# Nanobody mutants against a halobacterial ester cyclase

The target was an ester cyclase from Halobacteria.

Target sequence: MAQATPSKHKQVIERYLEAFNEQDVDALPELVTEDVLVQGLIGADGDVNGIEEYGEWWTETLSGIPDAHIELEDYFESGEKVAARWTFTGTQENDLFDIPATNRSFEITGLAIFRMEDEKIAEKRYQQDDLGMLQQLGIVEEH

Starting nanobody, numbered sequentially along the chain: DVQLVESGGGLVQPGGSLRLSCAASESKVRGSMMAWYRQGPGEQRELVAVILSNDEINYADSVKGRFTISRDNAKNMVYLLMSNLRPEDTAVYYCNRLFRGPWGQGTQVTVSS

Predicted starting complex, target first:
Amino acid sequence: MAQATPSKHKQVIERYLEAFNEQDVDALPELVTEDVLVQGLIGADGDVNGIEEYGEWWTETLSGIPDAHIELEDYFESGEKVAARWTFTGTQENDLFDIPATNRSFEITGLAIFRMEDEKIAEKRYQQDDLGMLQQLGIVEEH
Amino acid sequence: DVQLVESGGGLVQPGGSLRLSCAASESKVRGSMMAWYRQGPGEQRELVAVILSNDEINYADSVKGRFTISRDNAKNMVYLLMSNLRPEDTAVYYCNRLFRGPWGQGTQVTVSS
């Protein structure tokens, strides 16, 4: 059975995930809108507004977790909306914001709803297993 | 920009209780990960308790069962109820967002007979 060509939205999402996995912060202007809104990011101070602030978050996060990797698990789109579920893995080899390096690894699930605009990401509403990540890193204890 | 002010510290005897308060100057406490830290004399600052964006809570083993973190989003307040206090709990206590500085002045807790 022939493989269908991915939608334009899916191509953008796949490139976005690839850029993150490759630590390619300079790819963001091709992938997100200048005024992108991102919600739910660990370590962010509330909402992230605009490509400059989002790029800083990428830089800080990928510095702390240089092997950060997102593996897409499920994908759905309808109109300008995309829902994606993924596995996020990494090792905190360096300081992550104000948290000293733990040298421990994590594997968690994340889920995002994106709003696409002109084949770029205009909005990302994200949730992940934050408690699980903190426990696996040893930042907080398992109970 | 969020400003956090700690209060409620003091001198207390072993076995006593105190409630610490953390007032935020803005409404960003809701949906944030908030934490209490402490720094004892000559020690590194350590995480004591955290309340996550979804209100899940976690404690350091040293305080589990004795301390309770809570939040009141309507008042932009975070609390730490400390009971059965021990001399080892003597420290300056700080409230902050998890992963972020800067640090406030903190509030001193001294447990001494």
């Amino acid at each position: 059975m022939a493989q269908a060509t991915p939608s334009k939205h899916k191509q953008v999402i796949e490139r976005y995930l690839e850029a993150f996995n490759e630590q390619d912060v300079d790819a963001l202007p091709e992938l997100v809108t200048e005024d992108v809104l991102v919600q739910g990011l660990i370590g962010a101070d509330g909402d992230v507004n605009g490509i400059e602030e989002y790029g800083e978050w990428w830089t800080e996060t990928l510095s702390g977790i240089p092997d950060a990797h997102i593996e897409l698990e499920d994908y759905f789109e309808s109109g300008e909306k995309v829902a994606a579920r993924w596995t996020f893995t990494g090792t905190q080899e360096n300081d992550l914001f104000d948290i000293p390096a733990t040298n421990r690894s994590f594997e968690i699930t994340g889920l995002a709803i994106f709003r696409m605009e002109d084949e770029k990401i205009a909005e990302k509403r994200y949730q992940q297993d934050d408690l699980g990540m903190l426990q696996q890193l040893g930042i907080v204890e398992e109970h | 920009d969020v400003q956090l002010v700690e209060s409620g510290g003091g001198l207390v005897q072993p076995g006593g209780s105190l409630r610490l308060s953390c007032a935020a100057s803005e409404s960003k406490v809701r949906g944030s990960m908030m934490a209490w830290y402490r720094q004892g004399p000559g020690e590194q600052r350590e995480l004591v308790a955290v309340i996550l964006s979804n209100d899940e809570i976690n404690y350091a083993d040293s305080v589990k069962g004795r301390f309770t973190i809570s939040r009141d989003n309507a008042k932009n307040m975070v609390y730490l109820l400390m009971s059965n206090l021990r001399p080892e709990d003597t420290a300056v206590y700080y409230c902050n967002r998890l992963f972020r500085g800067p640090w406030g002045q903190g509030t001193q807790v001294t447990v001494s007979s």

All structures and outcomes below came from computational prediction, and none was measured.

## 1. F99D

F99, in the binder's CDR3, lay against target I42, G43, F97, I99 and L134 and shared a backbone hydrogen bond with target D98. F99D was predicted to be highly unfavorable for binding, and the starting design remained the baseline. The mutant could not be placed reliably on the target, probably because burying a charge in this nonpolar patch was costly.

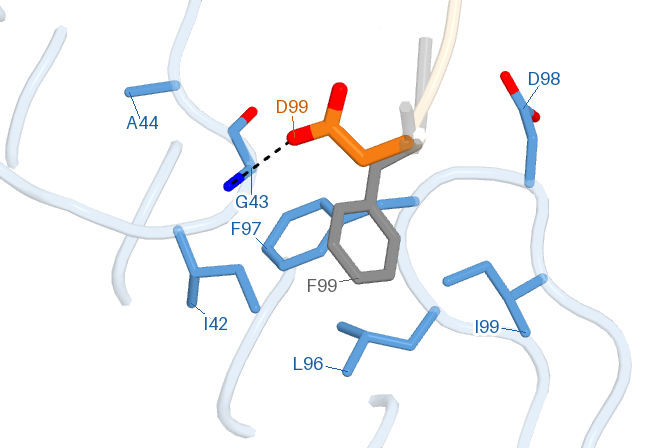
F99D near target I42, F97 and I99, with the old side chain gray, the new one orange and target residues blue. In every panel, a dashed line is a polar contact in that particular model; only those that persist from model to model count as bonds in the text.

## 2. L52F

The binder's L52, in CDR2, touched target D130 and L131. The L52F variant lost predicted affinity and was set aside. The ring kept both contacts and reached target L134, while binder R100 settled against target G43. These added contacts did not explain the loss.

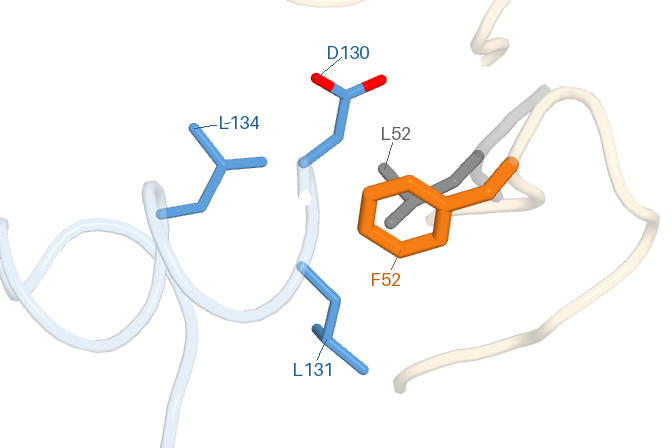
L52F beside target D130, L131 and L134.

## 3. N58S

N58 in CDR2 rested on target L131 and V140 and hydrogen-bonded to target H143 and the E141 backbone. With N58S introduced, the modelled binder became neither tighter nor weaker, and the baseline kept N58. Serine only grazed L131, V140 and E141, while binder S27 gained a hydrogen bond to target D45. Either the asparagine's bonds contributed little, or the new bond offset their loss.

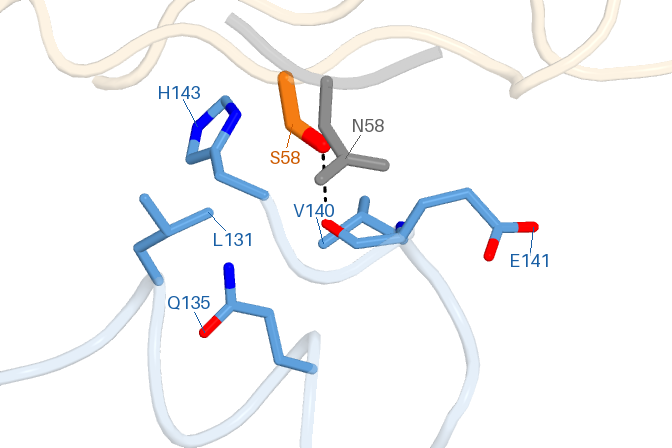
N58S with target L131, V140, E141 and H143.

## 4. S53N

S53 in CDR2 had no consistent contact with the target. S53N left the binder's predicted hold tighter than the baseline's, and this mutant became the new baseline. N53 hydrogen-bonded to the backbone of target G40, and binder N54 to target Q127, although binder L98 lost its packing against target L134. The longer side chain probably bridged a gap that serine could not.

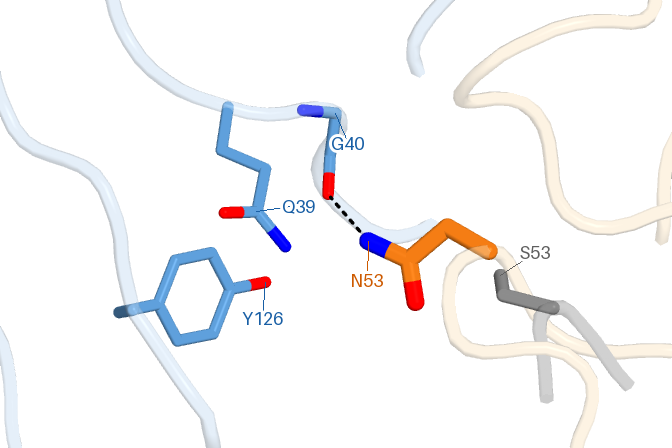
S53N near target Q39, G40 and Y126.

## 5. F99Y

Binder F99 now contacted target I42, I99, L134 and I139, keeping its backbone bond to target D98. F99Y greatly weakened the computed interaction and was dropped. Of those partners, tyrosine retained only I99 and I139, and binder N54 lost its bond to target Q127. The added hydroxyl may have been too polar or too bulky for the patch.

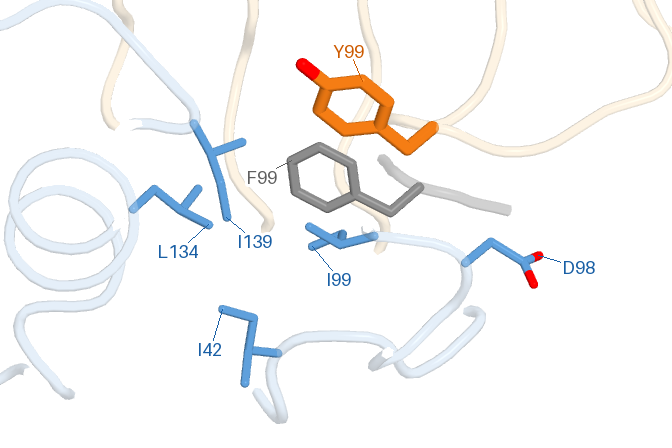
F99Y among target I42, I99, L134 and I139.

## 6. R100Q

R100 in CDR3 formed a salt bridge with target E60, hydrogen-bonded to the target's G43 backbone and leaned on its F97. R100Q was strongly unfavorable for predicted binding, so arginine stayed. No dependable bound arrangement emerged. Shorter and uncharged, glutamine could not supply the salt bridge, which may have helped anchor the loop.

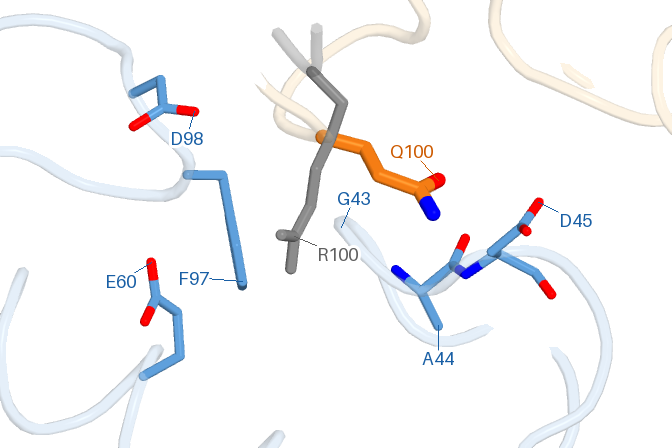
R100Q with target G43, E60 and F97.

## 7. F99E

Binder F99, seated against target I42, I99, L134 and I139, was changed to glutamate. The F99E variant lost a great deal of predicted affinity and was not kept. Glutamate merely brushed target F97 and D98. Binder N53 gained a bond to the target's L41 backbone, but binder M33, N54 and R100 lost contacts with target D130, Q127 and F97, respectively. As with aspartate, a carboxylate seemed poorly suited to these hydrophobic surroundings.

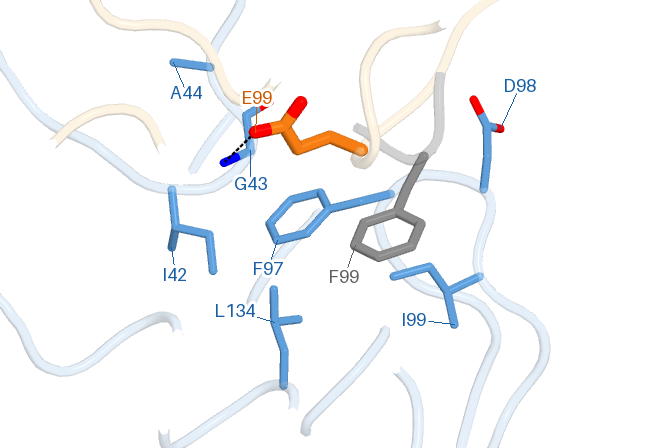
F99E near target I42, F97, D98, I99 and L134.

## 8. N54T

N54 in CDR2 hydrogen-bonded to Q127 on a target strand. Once N54T was introduced, the nanobody became a weaker binder in the prediction, and the baseline stood. Threonine touched Q127 without the hydrogen bond, and binder N53 lost its bond to target G40. The shorter, branched side chain may have disturbed both neighboring polar contacts.

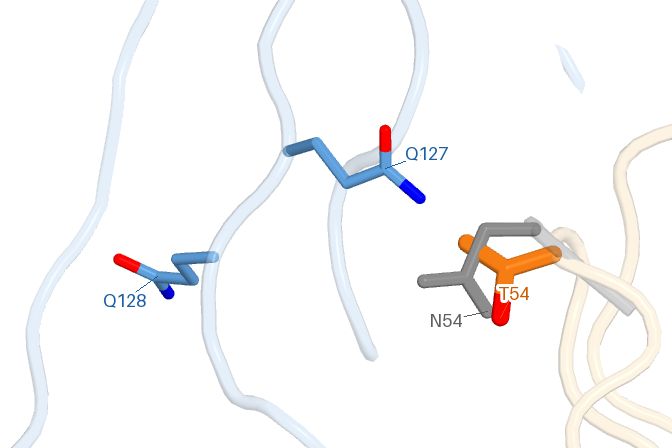
N54T beside target Q127 and Q128.

## 9. M33D

M33 in CDR1 lay against target I42 and D130. M33D tightened the modelled hold on the target and joined S53N in the baseline. Aspartate kept the I42 contact, gave up D130 and hydrogen-bonded to the backbone of target G43. A backbone NH can donate to a carboxylate, which probably made the charge useful beside this loop.

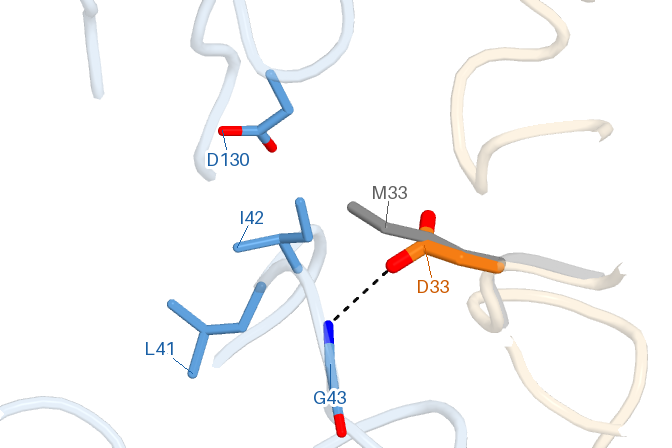
M33D with target I42, G43 and D130.

## 10. S32R

S32 in CDR1 hydrogen-bonded to the backbone of target G46. The main finding for S32R was a much weaker predicted interaction, so serine was retained. Arginine traded that bond for packing and a salt bridge with target D45. The small residue's fit against the backbone may have mattered more than a charge pair at the surface.

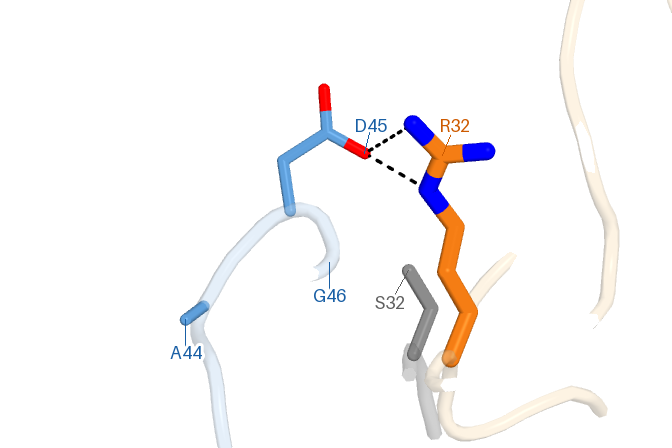
S32R beside target A44, D45 and G46.

## 11. F99M

In this baseline, binder F99 touched target I42, F97, I99, L134 and I139. F99M was computed to be roughly neutral for binding, and the baseline kept phenylalanine. Methionine contacted target I42, L96, F97 and I99 and preserved the backbone bond to target D98. Binder L47 and L98 also gained contacts with target V140 and L134, respectively. A sizable nonpolar side chain apparently sufficed, even without a ring.

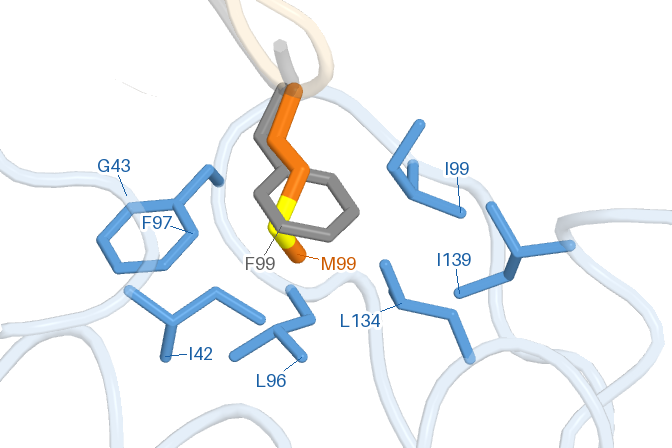
F99M among target I42, L96, F97, I99 and L134.

## 12. N58D

Binder N58 touched target L131 and V140 and bonded to the target's E141 backbone. The N58D variant lost modelled affinity and was not carried forward. Aspartate gave up those contacts, instead touching and hydrogen-bonding to target H143. Since serine had been tolerated, the likelier cause was the negative charge near E141 rather than loss of the amide.

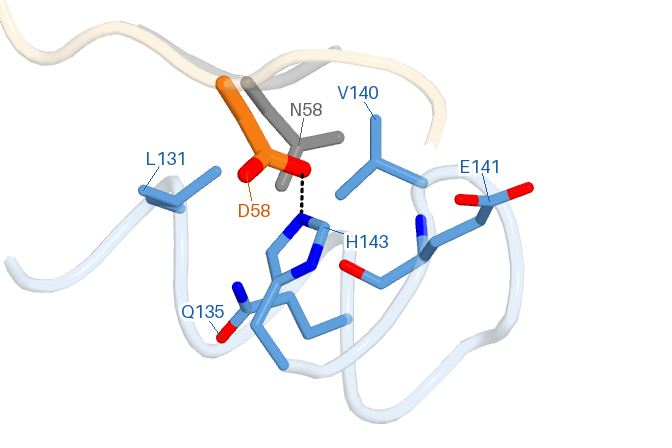
N58D near target L131, V140, E141 and H143.

## 13. L98F

L98 in the binder's CDR3 made only glancing contact with target L134. With L98F in place, the nanobody became a tighter predicted binder, and the change entered the baseline alongside M33D and S53N. The ring reached target I99, L134, I139 and V140, and binder R100 gained contact with target D98. Phenylalanine probably filled hydrophobic space that leucine had left open.

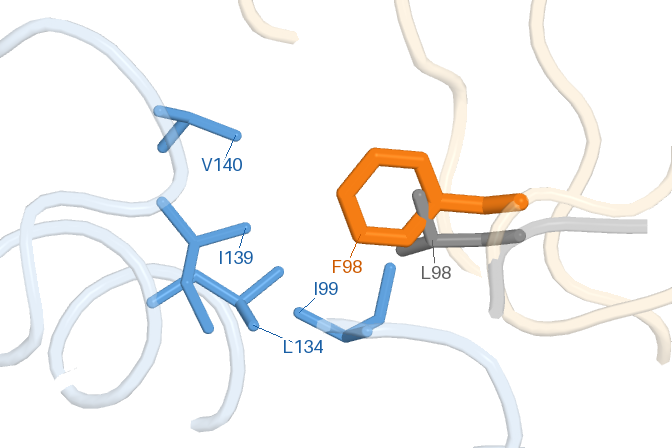
L98F among target I99, L134, I139 and V140.

## 14. F98R

Binder F98, nestled against target I99, L134, I139 and V140, was changed to arginine. F98R left the expected hold far looser than the baseline's and was discarded. The mutant's placement on the target was uncertain. Its charged group presumably found no partner among those nonpolar side chains, suggesting that size alone was insufficient.

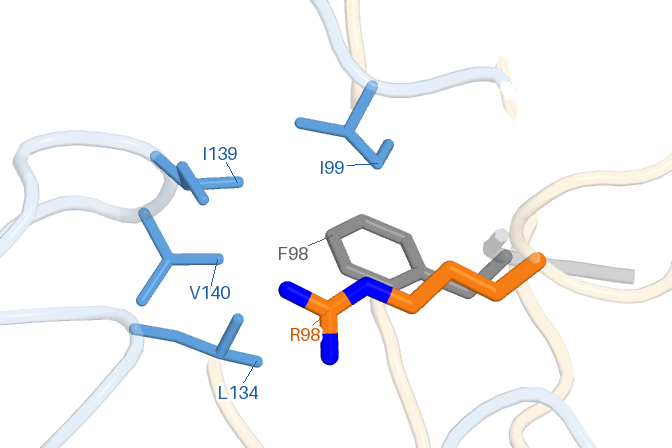
F98R laid onto the earlier design's pose, with target I99, L134, I139 and V140.

## 15. N58D with F98 present

Binder N58 still contacted target L131, V140 and the E141 backbone. On this baseline too, N58D weakened the predicted interaction and was dropped. Aspartate kept L131 and V140 this time, but exchanged the E141 bond for one to target H143. Binder K64 lost contact with H143, and binder F98 with target I99. Repulsion from E141 remained a plausible cause.

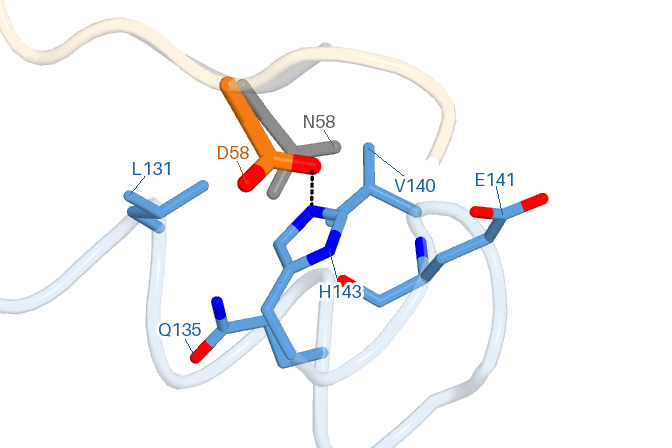
N58D beside target L131, V140, E141 and H143.

## 16. N53S

Binder N53 by now rested against target G40 without a steady hydrogen bond. N53S, restoring the starting residue, was unfavorable for computed binding, so asparagine stayed. Serine scarcely reached target G40 and L41. Binder N58 gained a bond to target H143, while binder F98 lost contact with target I99. Asparagine's advantage thus seemed to lie in its reach more than in one particular bond.

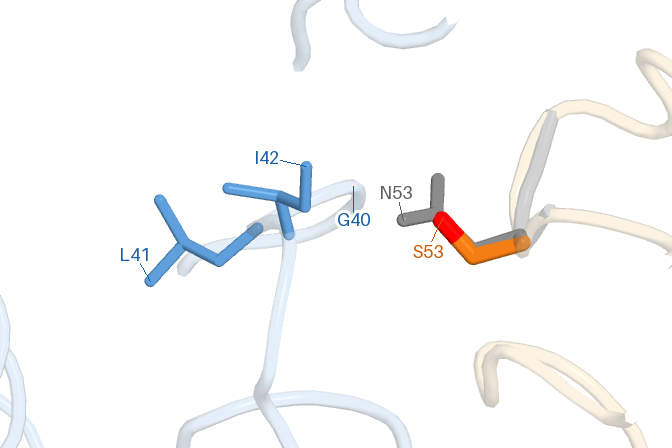
N53S near target G40, L41 and I42.

## The best design

The best design carried M33D, S53N and L98F. It was predicted to bind far better than the starting nanobody, and its interface was modelled with confidence.

Final sequence: DVQLVESGGGLVQPGGSLRLSCAASESKVRGSDMAWYRQGPGEQRELVAVILNNDEINYADSVKGRFTISRDNAKNMVYLLMSNLRPEDTAVYYCNRFFRGPWGQGTQVTVSS

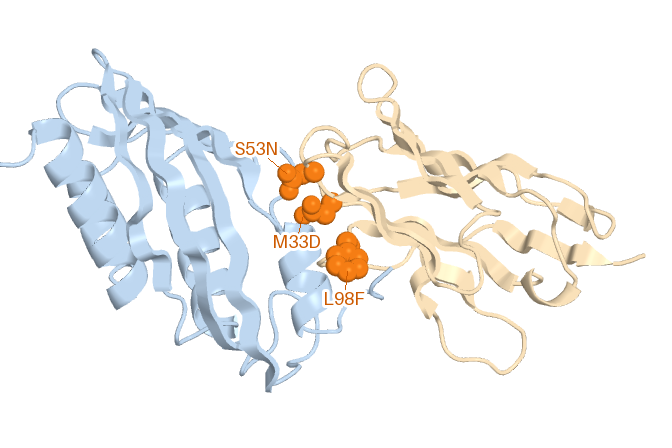
The whole final complex, with the target pale blue, the binder pale orange and the side chains that differ from the start as orange spheres.

## What the predictions favored

The predictions favored large nonpolar side chains in CDR3 against the target patch formed by I42, F97, I99, L134, I139 and V140. Phenylalanine did best at binder position 98, and phenylalanine or methionine served at 99. Beside them, arginine was preferred at 100, where it paired with target E60.

Along the target loop from G40 to G46, the favored binder residues were compact, polar and able to reach the backbone: serine at 32, aspartate at 33 and asparagine at 53. Elsewhere in CDR2, the preferences were leucine at 52, asparagine at 54, and asparagine or serine at 58.

The changes most worth avoiding, by predicted affinity, were arginine at binder position 32 or 98, an acid or tyrosine at 99, and glutamine at 100. Phenylalanine at 52, threonine at 54 and aspartate at 58 carried smaller but clear costs. Extra contacts alone were a poor guide, and the predictions favored side chains whose size and polarity matched the part of the target they faced.